# Design review: a nanobody against UPF0738 protein BkAM31D_17295

Target, from Bacillaceae: MKKLMVNKMTEEQDFLKAHLNEEINLELANSLKAGSRMLVDSDGLAFIYILENDTAFYYVTFEQSTWPYLKKLLVTNKSLILDLGNEKSIELTSMFEELTFLTENIDGNSNYGEVMEKAVKEVFN

Starting nanobody: ELQLVESGGGLVQAGGSLTVSCAASGFILGSHLMGWSRQAPGKERELVAGIDIFGRTYYADTVKGRFTISRDNAKNTLYLQMNSLKPEDTAMYYCARIVFTDDSPDGVRMYWGQGTQVTVSG

Here is the predicted structure of the unmutated complex.
Amino acid sequence: MKKLMVNKMTEEQDFLKAHLNEEINLELANSLKAGSRMLVDSDGLAFIYILENDTAFYYVTFEQSTWPYLKKLLVTNKSLILDLGNEKSIELTSMFEELTFLTENIDGNSNYGEVMEKAVKEVFN
Amino acid sequence: ELQLVESGGGLVQAGGSLTVSCAASGFILGSHLMGWSRQAPGKERELVAGIDIFGRTYYADTVKGRFTISRDNAKNTLYLQMNSLKPEDTAMYYCARIVFTDDSPDGVRMYWGQGTQVTVSG
């Protein structure tokens, strides 16, 4: 399982928190670190944050339902903490810079299609 | 039809360098998330490098600082420059188009070429 779906996001006093739809096993959770790079899944209307370990990449997926909280990250510049379950968490470093780059550069890019461009403008612009 | 053709593999001494390349046809390479995977004998295939449509890259820890992924959009060609090669880098290297999808149990599907063999001897 390489794709890790964010179930919900919450705003805390000093940070934003993201929760996965399923806990991942503790050995995997302990092996993961932030990759500090985001990608776009235009077909799934999602932003992807890369986690990595010695053997693989894992793709934390922020579908449209989470985007109001991603907008809040851009407005507040709060850190984003990913809850992996089992009292393990990871700060998703560089989220502000990566998400700023992606949301600013999707407009006018034909590779993302009109659906993705419109969806991004509706929330982030 | 979509095709990925890898080339440039060969035998190289440990500590040496090699560049492999991948010619894409049937699609515009620079419009997709692309990567290089490798498979050593008896091991699972692993993605070692990726490059997005903006040219931004990411690497597996095992190759960071030694490997560089790049592309030439005019030639529709993907490259992997491999420096400081080690015997454990010996593998079949595959060019991959990476797609996020609900149709795969992993949520990710990769389309591969036939691969090019890289053998690193000490």

The site spans target strands carrying Leu39, Ile48, Ile50, Phe57 and Tyr59, a helical patch from Glu98 to Tyr112, and the N-terminus. The binder's CDR2 bridges strands and helices, while CDR3 reaches from the strands to the N-terminus. Numbering is sequential along each chain, with no antibody scheme.

All structures and outcomes are computed, with no experiment behind them. Each trial modifies the best design so far, called the reference.

## Trial 1: T57Y, D106W, G107Q

For predicted binding, these swaps are highly detrimental. In the reference, binder Thr57 hydrogen-bonds through its backbone to target Arg37, and binder Asp106 bonds to the backbone of target Met1, Lys2 and Lys3. The variant cannot be placed reliably. Added bulk at 106 and 107 may disturb that close backbone pairing.

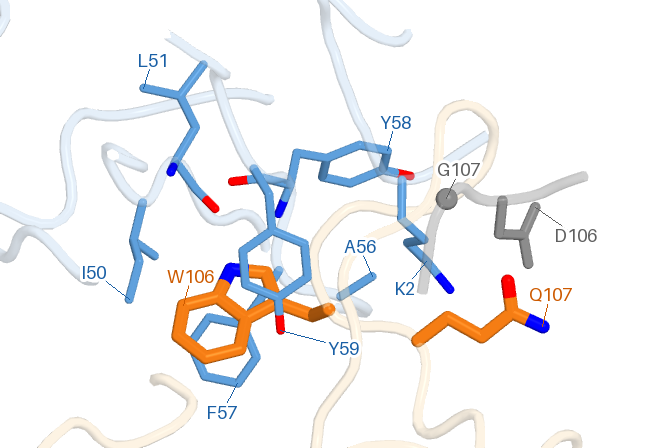
D106W and G107Q overlaid on the reference pose near target Lys2, Phe57 and Tyr59, with old side chains gray, new ones orange and target residues blue. Here and below, any dashes link polar atoms that lie close in one sampled model; only those that persist from model to model count as bonds in the text.

## Trial 2: R109Y

With R109Y, predicted affinity rises, and the variant becomes the reference. Neither side chain contacts the target steadily, so the benefit looks indirect, perhaps through the shape of CDR3. Binder Tyr58 gains a hydrogen bond to target Tyr59, and binder Phe100 and Met110 settle against target Lys3 and Met1 respectively. Binder Asp106 loses its backbone bond to target Lys2.

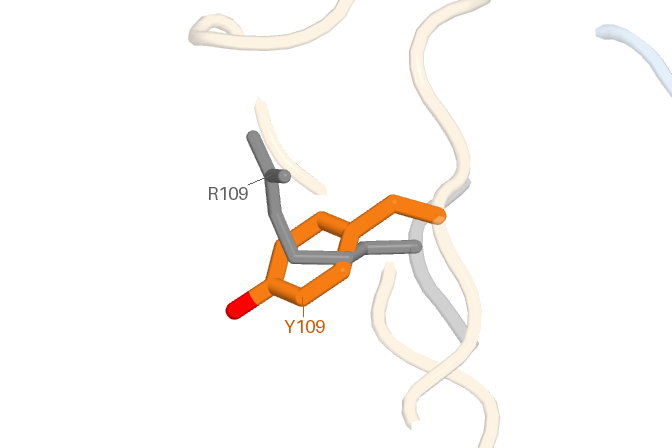
R109Y, with no target residue near enough to draw.

## Trial 3: F54Y, G107A

The computed verdict on this pair is a large loss. Binder Phe54 sits among target Phe101, Leu102, Asn105 and Tyr112, while binder Gly107 grazes target Lys3. No dependable pose remains. A hydroxyl may suit that largely nonpolar patch poorly, or alanine may restrict the CDR3 backbone.

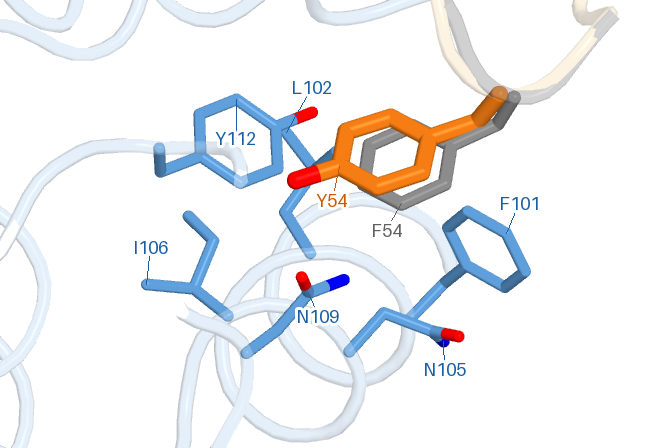
F54Y overlaid on the reference pose near target Phe101, Leu102, Asn105 and Tyr112.

## Trial 4: R56T, V108L, M110A

The binder bearing these swaps is expected to stick far worse than the reference. Binder Arg56 forms a salt bridge with target Glu98, bonds to the Met38 backbone and lies against Arg37 and Phe101. Binder Val108 and Met110 both touch target Met1. The new pose is uncertain, but threonine lacks arginine's reach and charge.

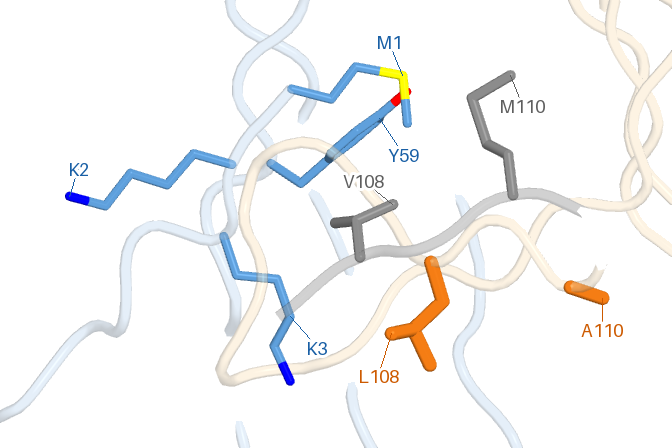
V108L and M110A overlaid on the reference pose near target Met1, Lys2 and Tyr59.

## Trial 5: I98L, V108I

This sequence is predicted to bind far more loosely. Binder Ile98 only brushes target Met1, whereas binder Val108 fits against target Met1, Lys2 and Tyr59. Both swaps stay hydrophobic, yet no reliable pose emerges, suggesting that exact shape matters in CDR3.

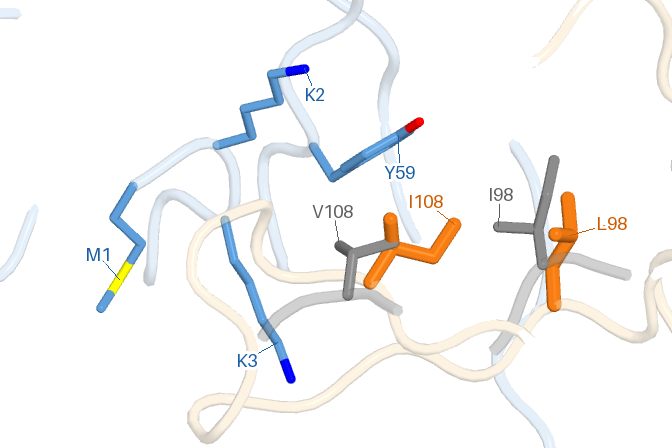
I98L and V108I near target Met1, Lys2 and Tyr59.

## Trial 6: D52L, T57E, Y59M

As far as modelled binding goes, this CDR2 set is very harmful. Binder Asp52 skims target Leu39, and binder Tyr59 skims target Glu52 and Phe57. Binder Thr57 bonds only through its backbone. These contacts do little to explain why the variant has no trustworthy placement.

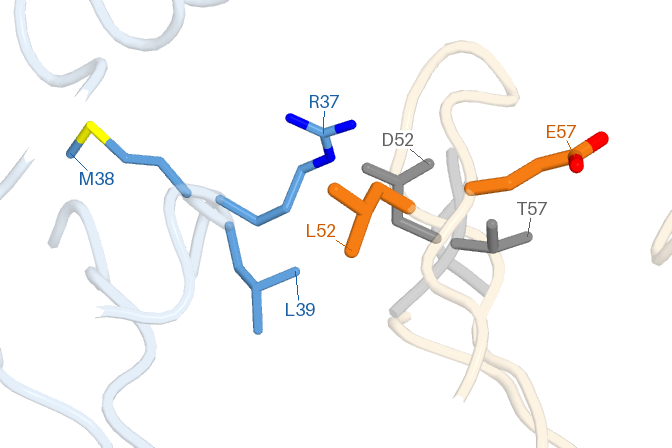
D52L and T57E near target Arg37, Met38 and Leu39.

## Trial 7: D52L, I98N, V108L

For this variant, predicted affinity falls steeply. Only binder Val108 has substantial contacts to lose, and the new interface is unresolved. Leucine might crowd target Tyr59 there, or polar asparagine at 98 might loosen the base of CDR3.

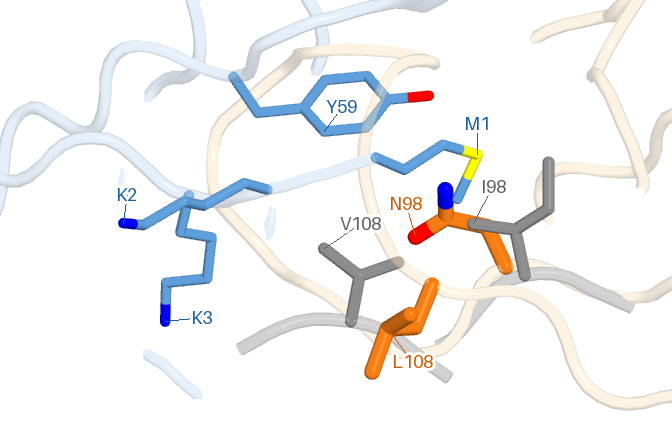
V108L and I98N overlaid on the reference pose near target Met1, Lys2 and Tyr59.

## Trial 8: H32Y, V108I, M110Y

The prediction for these swaps is a large loss. Binder His32 has no stable target partner, while Val108 and Met110 meet the target's N-terminus. All three grow, so crowding is plausible, though the pose is too uncertain to locate it.

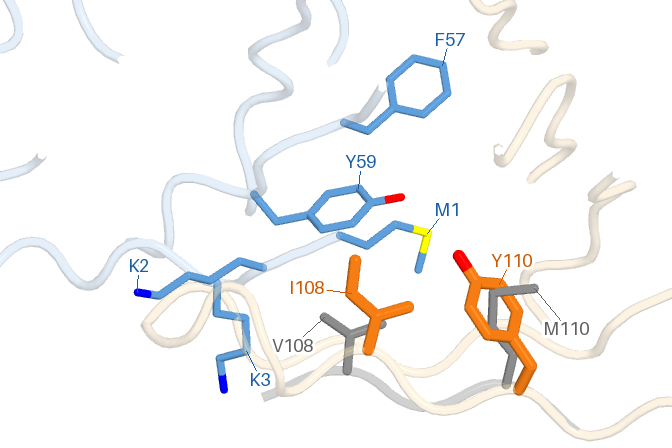
V108I and M110Y overlaid on the reference pose near target Met1, Lys2 and Tyr59.

## Trial 9: D102E, D106Y

With this pair, the modelled binder holds far less well than the reference. Target Lys3 originally takes a salt bridge from binder Asp102 and a backbone bond from binder Asp106. The variant finds no convincing pose. Glutamate keeps the charge but extends it, and tyrosine may reshape the loop.

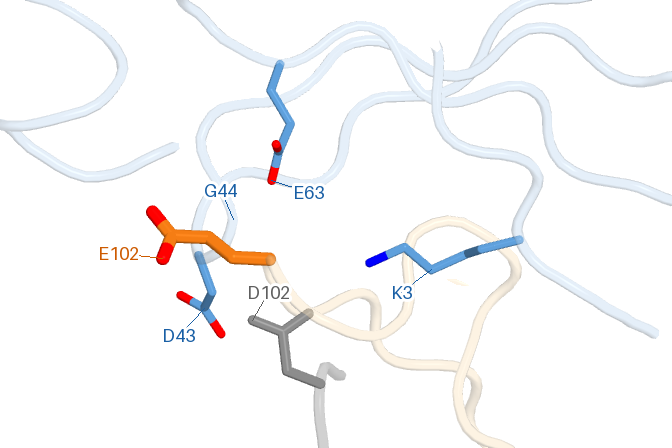
D102E overlaid on the reference pose near target Lys3, Asp43 and Glu63.

## Trial 10: D52E, T57E, Y59F

The sequence containing these swaps is predicted to bind more loosely. Binder Glu52 now presses on target Leu39 and hydrogen-bonds to Tyr112, while binder positions 57 and 59 keep their contacts. However, binder Phe54 loses target Leu102 and Tyr112, and binder Tyr58 loses its hydrogen bond. The new contacts seem to come at their neighbors' expense.

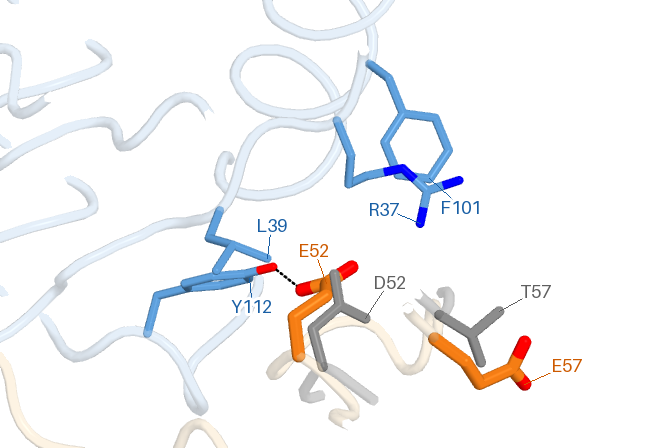
D52E and T57E near target Arg37, Leu39 and Tyr112.

## Trial 11: R56G, Y58F

For computed binding, this pair is detrimental. Binder Gly56 merely brushes target Arg37, giving up Glu98, Met38 and Phe101. Binder Phe58 stays against target Leu39, Ile50 and Phe57 but cannot hydrogen-bond to Tyr59. Some packing elsewhere also goes. Losing arginine is probably the greater cost, though it is not isolated.

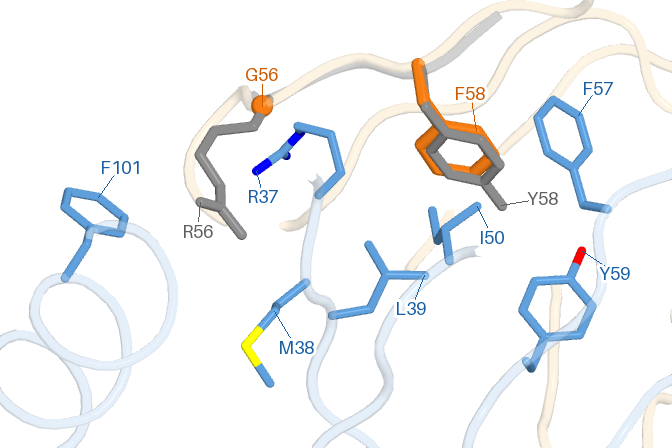
R56G and Y58F near target Arg37, Leu39, Phe57 and Phe101.

## Trial 12: R56G, F100V

Predicted affinity drops far below the reference with these swaps, and no secure pose remains. Besides losing Arg56, the binder shrinks Phe100, whose ring spans target Lys3, Asp41, Ile48 and Tyr59. Valine probably cannot cover that surface, leaving two loops weakened at once.

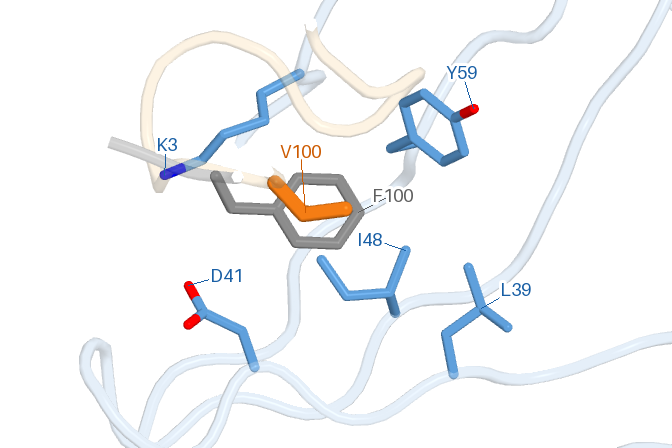
F100V overlaid on the reference pose near target Lys3, Asp41, Ile48 and Tyr59.

## Trial 13: S31R, F54A

The computed verdict is a gain, and both swaps enter the reference. Binder Arg31 reaches target Asn111, where serine has no lasting contact. Binder Ala54 keeps target Phe101 but releases Leu102, Asn105 and Tyr112. Binder Asp52 closes on target Leu39, and binder Asp106 regains its backbone bond to target Lys2, although binder Ala60 and Met110 lose packing. The large ring is thus dispensable alongside Arg31, but neither swap can take sole credit.

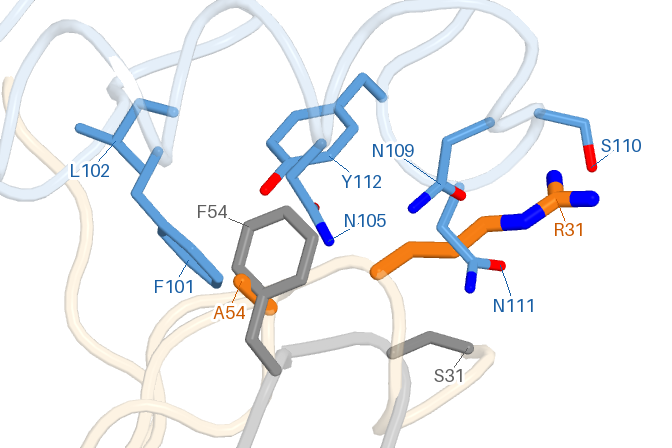
S31R and F54A near target Phe101, Asn111 and Tyr112.

## Trial 14: H32N, M110E

The binder carrying this pair is expected to stick far worse. Neither His32 nor Met110 steadily touches the target in the reference, and the variant cannot be positioned with confidence. Contacts do not explain this result.

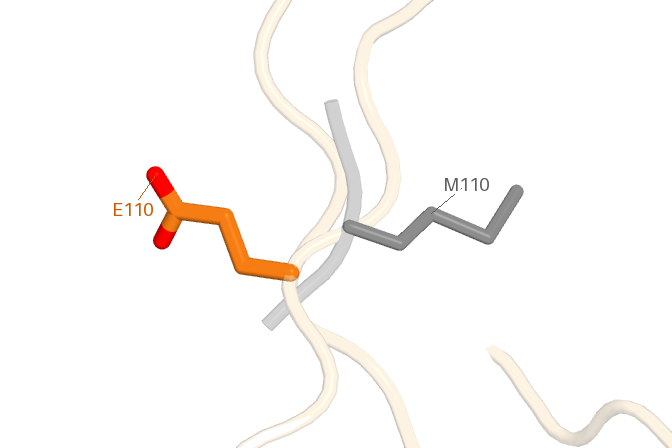
M110E overlaid on the reference pose, with no target residue near enough to draw.

## Trial 15: R31T, R56L

This sequence is predicted to bind much more loosely, with no reliable pose. Binder Thr31 may fall short of target Asn111. Binder Leu56 offers nonpolar surface but cannot replace arginine's salt bridge to target Glu98.

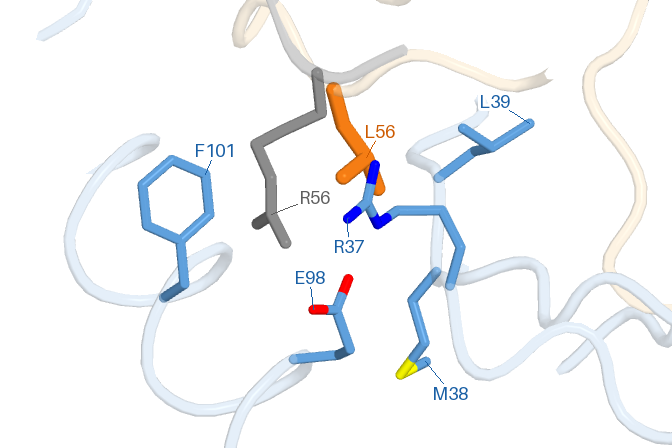
R56L overlaid on the reference pose near target Arg37, Glu98 and Phe101.

## Trial 16: R31G, G107M, V108T

For predicted binding, these swaps are strongly detrimental. Binder Gly31 hardly reaches target Asn111. Binder Met107 now rests on target Tyr59, while binder Thr108 loses valine's contact there. Binder Asp106 loses its backbone bonds to target Lys2 and Lys3, and binder Tyr58 its hydrogen bond, suggesting that CDR3 sits differently.

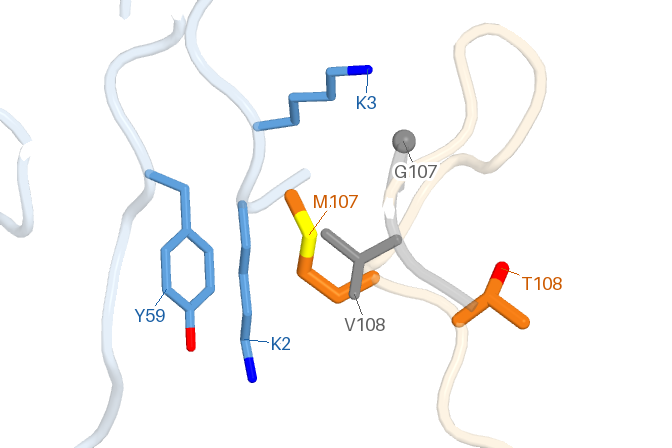
G107M and V108T near target Lys2, Lys3 and Tyr59, with the reference overlaid on the new pose.

## Trial 17: I28T, Y58F, M110E

Predicted affinity rises for this variant, and all three swaps are kept. Binder positions 28 and 110 have no steady target contact before or after. Binder Phe58 retains target Leu39, Ile50 and Phe57, forgoing the bond to Tyr59. Binder Arg56 and Ala60 regain target Met38 and Phe57 respectively, while binder Asp52 loses its packing and Asp106 its backbone bond to target Lys3. Y58F and M110E each appear in earlier losing sets, so context matters.

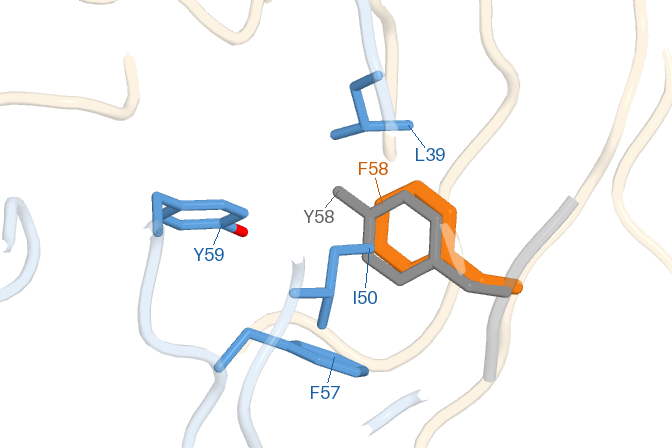
Y58F near target Leu39, Ile50, Phe57 and Tyr59.

## Trial 18: R31N, A54L

The modelled result for this pair is a large loss. Binder Asn31 only grazes target Asn111. Binder Leu54 still meets target Phe101, but the pose shifts, parting binder Leu33 from target Leu39 and binder Val108 from target Tyr59. Size alone is a doubtful explanation, since earlier references accommodate phenylalanine at 54.

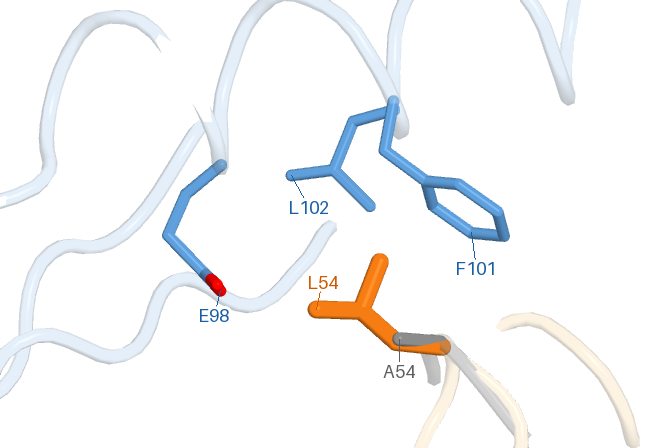
A54L near target Glu98, Phe101 and Leu102, with the reference overlaid on the new pose.

## The design with I28T, S31R, F54A, Y58F, R109Y and M110E

The trial 17 design is best overall, with a confidently modelled interface and far better predicted binding than the start.

Final sequence: ELQLVESGGGLVQAGGSLTVSCAASGFTLGRHLMGWSRQAPGKERELVAGIDIAGRTFYADTVKGRFTISRDNAKNTLYLQMNSLKPEDTAMYYCARIVFTDDSPDGVYEYWGQGTQVTVSG

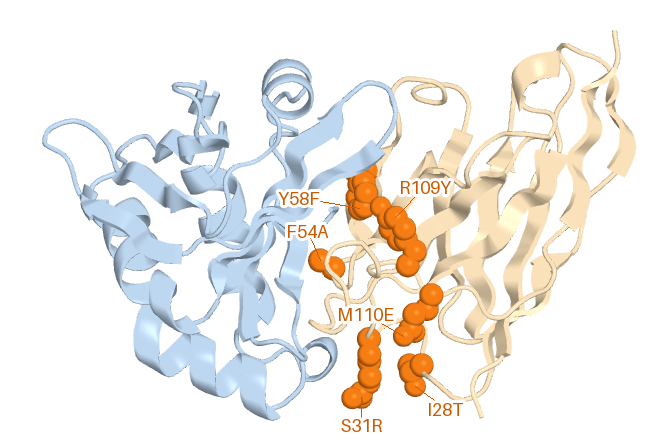
The final complex, with the target pale blue, the binder pale orange and changed side chains as orange spheres.

## What this target wants

On the strands, the predictions favor nonpolar and aromatic cover. Binder Leu33, Leu47 and Phe58 cover the patch of target Leu39, Ile50 and Phe57, with no hydroxyl required at 58. Binder Phe100, Val108 and Tyr109 gather around target Tyr59, to which Tyr109 hydrogen-bonds in the final model.

At the helices, they favor binder Arg56, whose length and charge reach target Glu98, and binder Ile53 against target Asn111 and Tyr112. A long Arg31 paired with a small Ala54 also suits this patch.

The predictions discourage replacing binder Arg56 or Val108, enlarging Asp52 or Gly107, and putting aromatics at 106. Every such trial loses, although always with other swaps present, so these are patterns rather than isolated effects. New contacts alone are a poor guide, since they can appear while the surrounding interface loosens.